# Reading a minibinder's interface with an RNA phosphodiesterase

The starting design is a 64-residue minibinder set against RNA 2',3'-cyclic phosphodiesterase from Eubacteriales.

Target: MRIFIGVDLPESLKSDIFQLEQKIQEQSNKGNWKPADSFHITLRFLGEIEETEVKSIAEGLRSEIKGFKPFSLNLKGGGTFDAKGEEQSNIRVLWLGVDGDLKALNRLYFQTECVLDALCYPRDHREYTPHITLGQSIKLKGGLNTLAPYFKTLNSSFEVTAVTIFISEVVSGKRSYRPIERIEF

Starting design: MLERLRRYFTSPRDRKNFERFERFIRSAEEEDFTEETVERIFRIDGREFRAFFEEGRVVVEELR

The binder's helix 2 runs from the target's D117 and C120 past E53 to R2. Its helix 3 and nearby loops meet the target's R175, Y177 and R92, while its first strand pairs with the target's backbone at R123 and H125.

All structures and outcomes here are computed predictions, not laboratory measurements. Each candidate makes one or two swaps in the binder and is compared with the working design, the best one so far.

## Helix 2 and the strands

The first candidate combines N17K and E48K. N17, in helix 2, rests on the target's C120 and hydrogen-bonds to its backbone, while the binder's E48, in strand 2, only grazes target H125. The pair would impair recognition of the target: true?

Result: Not true; recognition is predicted to improve, and both swaps enter the working design. K17 forms a salt bridge with target D117 and lies along C120, Y121 and P122, while K48 settles against target H125. Lysine's reach and charge plausibly suit the site at 17, but neither swap can be credited alone.

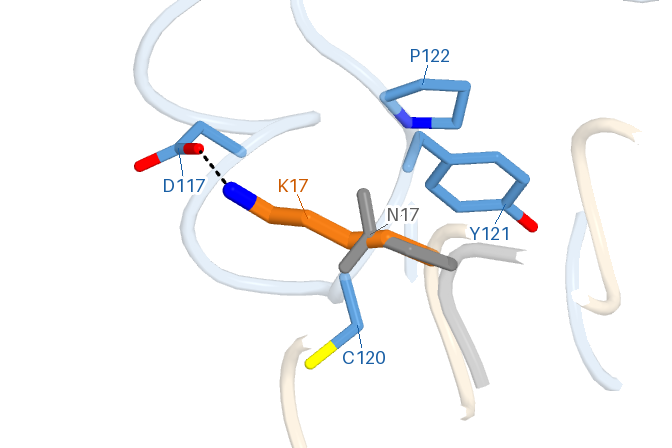
N17K beside target D117, C120, Y121 and P122, with the old side chain gray, the new one orange and target residues blue. Only one of the repeated predictions is pictured each time, with dashes for its possible hydrogen bonds; the text counts only contacts that most of the models share.

F53, in strand 2, hydrogen-bonds through its backbone to target R92. What's the likely effect of F53R?

Result: A predicted loss in binding. R53 makes no lasting target contact, and helix 3 gives up some of its own. The phenylalanine may support the binder's fold in a way a charged side chain cannot.

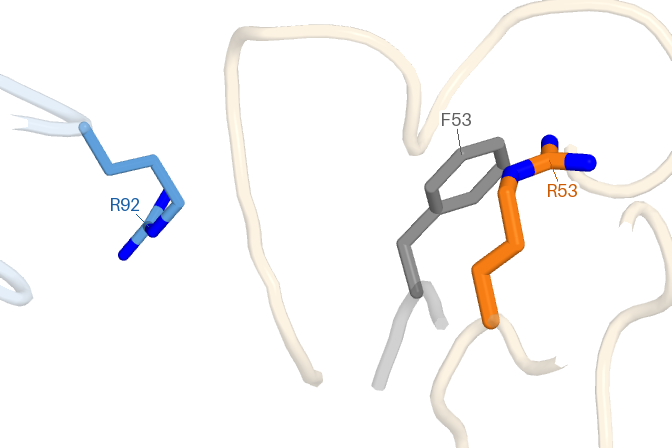
F53R with target R92.

R40, in strand 1, hydrogen-bonds to the backbone of target F45 and sits near target R44 and R126. Is binding up, down or flat after R40F?

Result: Up, in the prediction, so F40 joins the working design. Its ring packs against target F45. The likely benefit is trading a positive charge near two arginines for an aromatic contact.

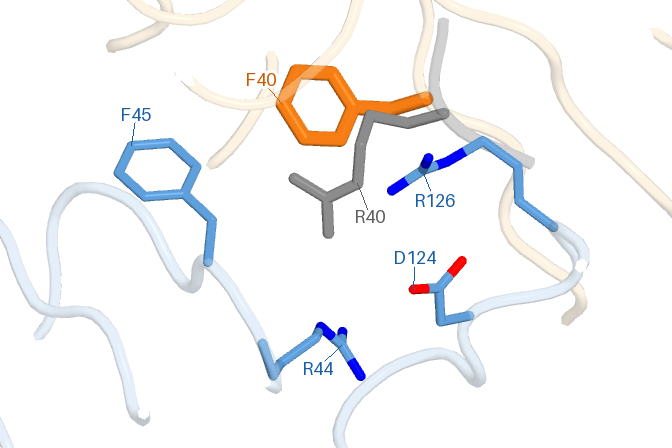
R40F among target R44, F45, D124 and R126.

S27, in helix 2, makes a backbone hydrogen bond to target R2. Could S27F cost the binder some of its grip?

Result: Yes, the modelled grip loosens sharply. F27 presses on target R2, F45 and G47, the binder shifts, and K17 loses touch with target Y121 and P122. The ring seems too bulky to fit without displacing the helix.

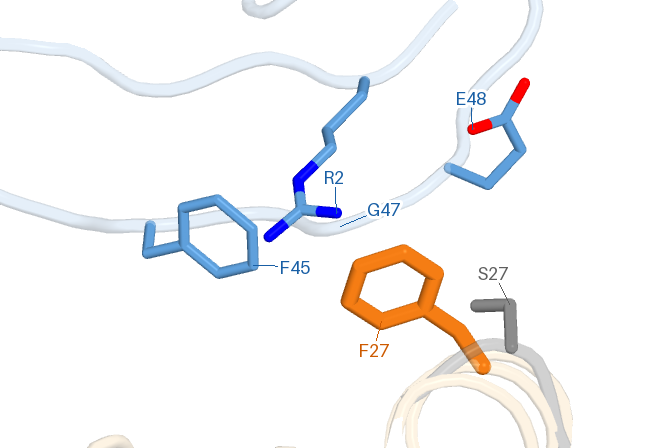
S27F with target R2, F45, G47 and E48.

## Helix 3 and its surroundings

T34, in helix 3, leans on target R92 and Q136. Would the T34E variant bind less well than the working design?

Result: No, it is predicted to bind about as well, and T34 stays. E34 still touches target Q136 and adds a backbone hydrogen bond there, but forms no salt bridge with R92. The changes may simply balance.

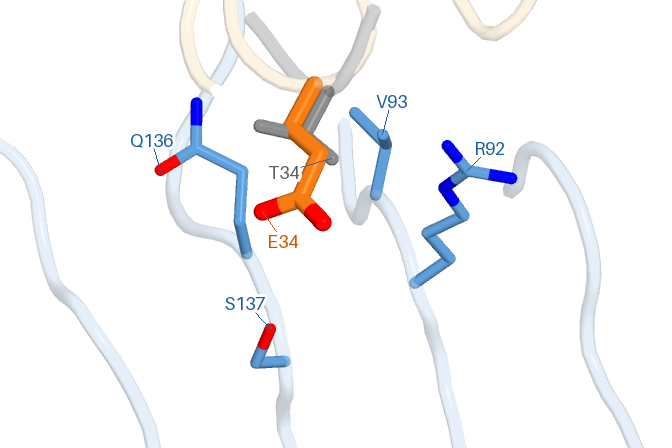
T34E near target R92, V93, Q136 and S137.

Now T34E, at that same site by target R92 and Q136, comes with F42Y, in strand 1, where F42 rests on target P122. Is it true that this pair would impair recognition?

Result: Not true; predicted recognition stays steady, and neither swap is kept. E34 touches target Q136, while Y42 retains P122 and also reaches R44 and D124. Since T34E is neutral alone, the added hydroxyl appears tolerated but unrewarded.

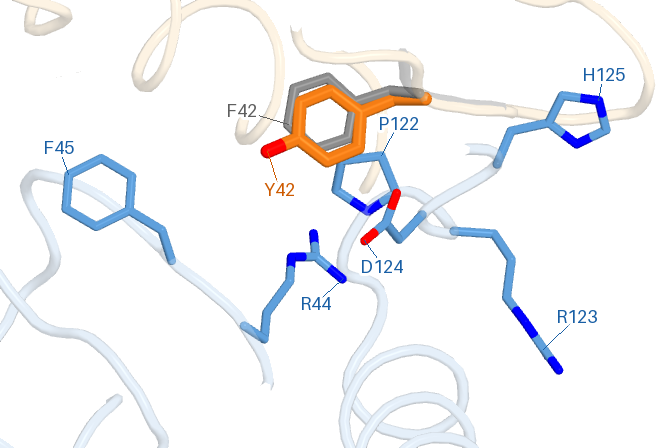
F42Y with target R44, F45 and P122 through H125.

V38, in the loop after helix 3, sits against target F81, D82 and R92. What is V38T likely to do?

Result: Likely no real change in binding, so V38 remains. T38 touches the same three residues, probably because threonine has nearly the same branched shape as valine.

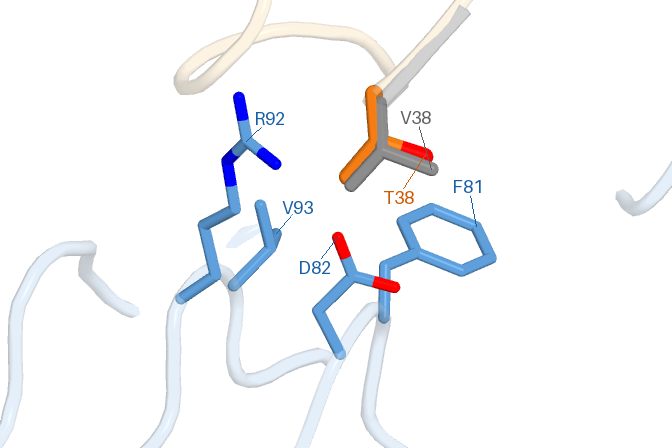
V38T beside target F81, D82, R92 and V93.

The next candidate pairs E3D with T37L. E3, in helix 1, has no regular target contact, while the loop residue T37 touches target R126 and hydrogen-bonds to it. Up, down or flat?

Result: Predicted binding goes down. D3 also makes no stable contact, and L37 still touches target R126 but has no hydroxyl to bond with it. That lost bond is a plausible cause, though an effect of E3D on the fold cannot be excluded.

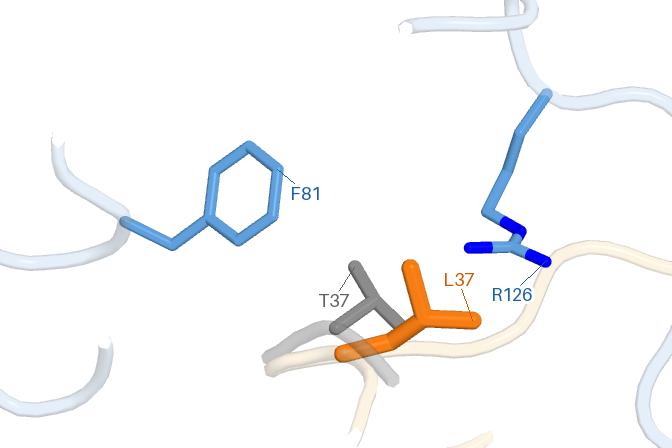
T37L with target F81 and R126.

E29, in the loop before helix 3, forms salt bridges with target R2 and R175. Could E29N weaken the binder's hold?

Result: No, the computed hold stays much as before, and E29 is retained. N29 hardly reaches either arginine. Perhaps the binder's E31 and D32, which pair with the same arginines, are sufficient.

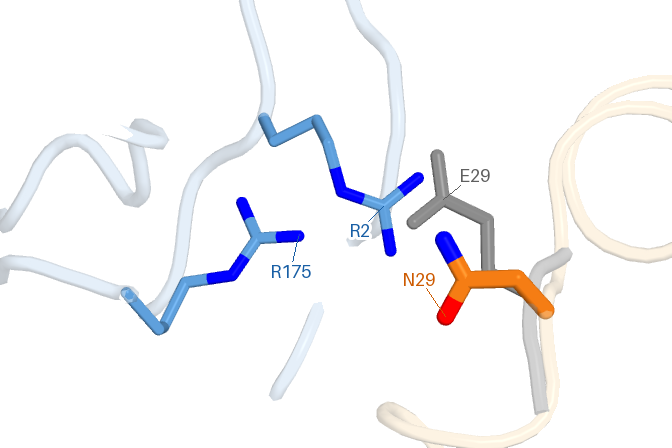
E29N near target R2 and R175.

## Along helix 2

Here S27F is combined with T37L. S27 bonds through its backbone to target R2, and T37 hydrogen-bonds to target R126. Would this variant bind less well than the working design?

Result: Yes, far less well in the model. F27 meets target R2, F45 and G47, L37 touches R126 without the hydrogen bond, and the binder moves. S27F alone produces a large drop, so the share due to T37L is unclear.

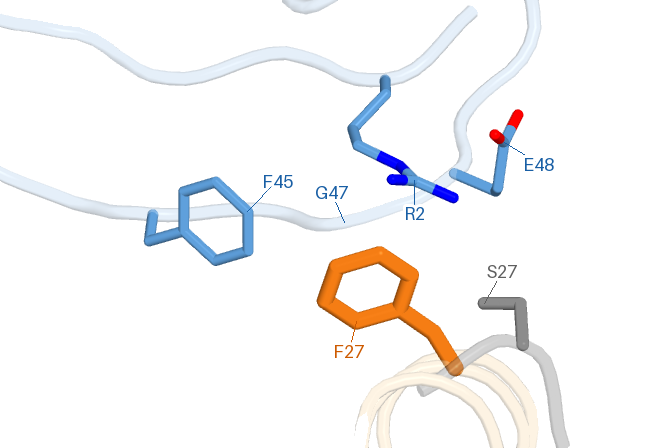
S27F against target R2, F45, G47 and E48.

Another candidate joins S27F, at the contact with target R2, to R43E. R43, in strand 1, touches target H125 and pairs backbones with target R123, whose positive charge lies close to its own. These swaps would impair recognition: true?

Result: True, predicted recognition is badly impaired. E43 keeps the backbone pairing and hydrogen-bonds to target H125. F27 lies against target R2, G47 and E48, and the binder's E29 loses both salt bridges. Any benefit from removing the repulsion at 43 is apparently too small to offset the ring.

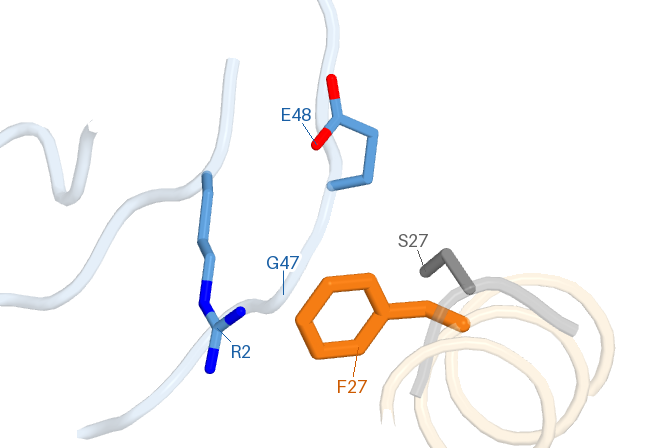
S27F beside target R2, G47 and E48.

R13, in helix 2, touches target C120 and holds D117 through a salt bridge and a hydrogen bond to its backbone. What's the likely effect of R13E together with S27F, again at the R2 contact?

Result: Likely a large loss in binding. E13 keeps only target C120, F27 lands on target G47 and E48, and the binder sits differently. A negative charge should suit D117 poorly, but S27F could account for the drop by itself.

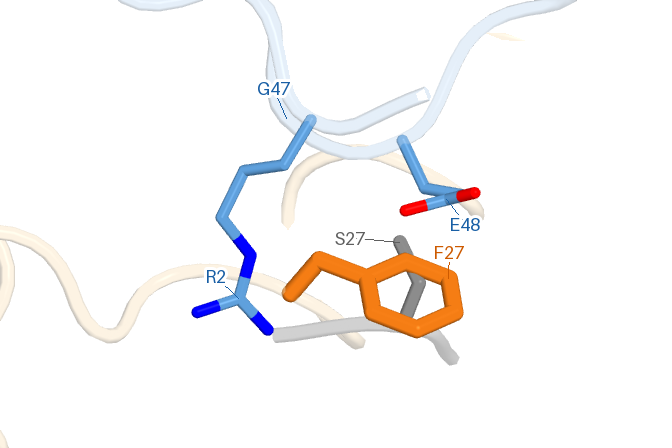
S27F with target R2, G47 and E48.

F21R and E35M are tried together. F21, in helix 2, just brushes target P122. E35, in helix 3, makes a salt bridge with target K34, a hydrogen bond to Y177 and a backbone bond to T133. Does binding go up, down or stay flat?

Result: Far down, by prediction. R21 bonds to the backbone of target P122 but brings its charge near target R44. M35 keeps the T133 bond and touches Q136 and Y177, yet loses the salt bridge and the Y177 hydrogen bond. The binder's R43 also loses its backbone pairing. Either swap, or both, could be responsible.

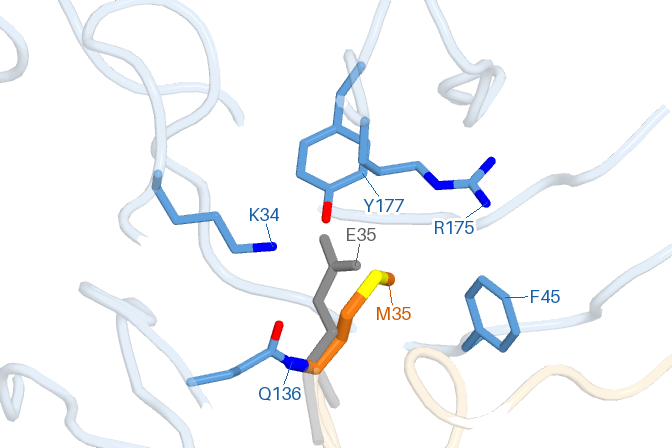
E35M among target K34, F45, Q136, R175 and Y177.

## Strand 1

F40 lies against target F45. Could F40K cost the binder some grip?

Result: Yes, the predicted grip is much looser. K40 gives up the F45 contact and places a positive charge near target R126. Like the original arginine, lysine fares worse than phenylalanine, suggesting that this pocket prefers an uncharged ring to a cation.

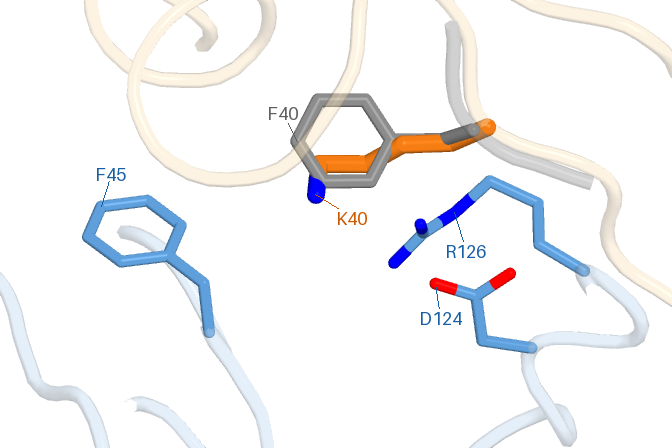
F40K with target F45, D124 and R126.

I41 touches target H125 and R126 and pairs backbones with H125. Would the I41W variant bind less well than the working design?

Result: No, about as well in the prediction, so I41 stays. W41 touches both residues but loses the backbone bond. Its larger surface may make up the difference.

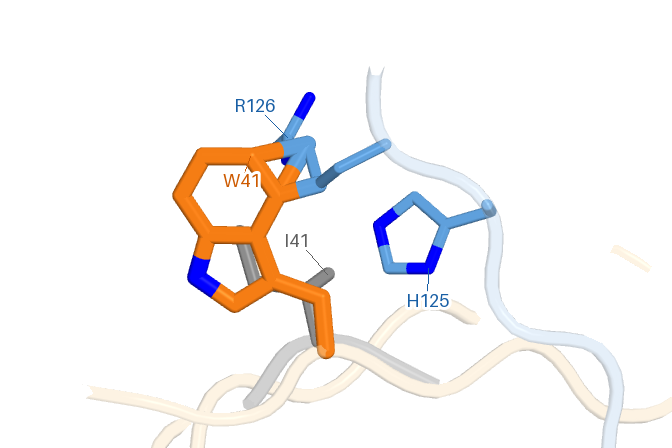
I41W beside target H125 and R126.

## The whole interface

The best design carries N17K, R40F and E48K. It is predicted to bind far better than the starting design, with a confidently modelled interface.

Final design: MLERLRRYFTSPRDRKKFERFERFIRSAEEEDFTEETVEFIFRIDGRKFRAFFEEGRVVVEELR

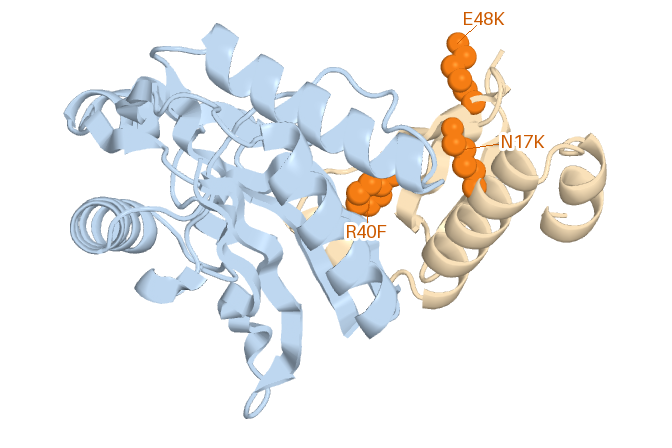
The final complex, with the target pale blue, the binder pale orange and side chains that differ from the start as orange spheres.

The predictions favor an aromatic residue at binder position 40, against target F45, and disfavor a positive charge there. At 27 they favor the small serine: every candidate with phenylalanine there fares much worse. They also favor keeping F53, and lysines at 17 and 48, which are tested only as a pair.

In the model, binder R13, K17, R20 and R23 supply positive charge to target D117 and E53, while E31, D32 and E35 supply negative charge to target R175, R2 and K34. Strand 1 adds backbone pairing at 41 and 43. Keeping E35, an uncharged residue at 21 and the hydroxyl at 37 looks prudent, though that evidence comes from double swaps.

Positions 29, 34, 38, 41 and 42 accept the substitutions tried with little predicted change. Overall, the predictions favor complementary charges, a ring against target F45 and little bulk where helix 2 meets target R2.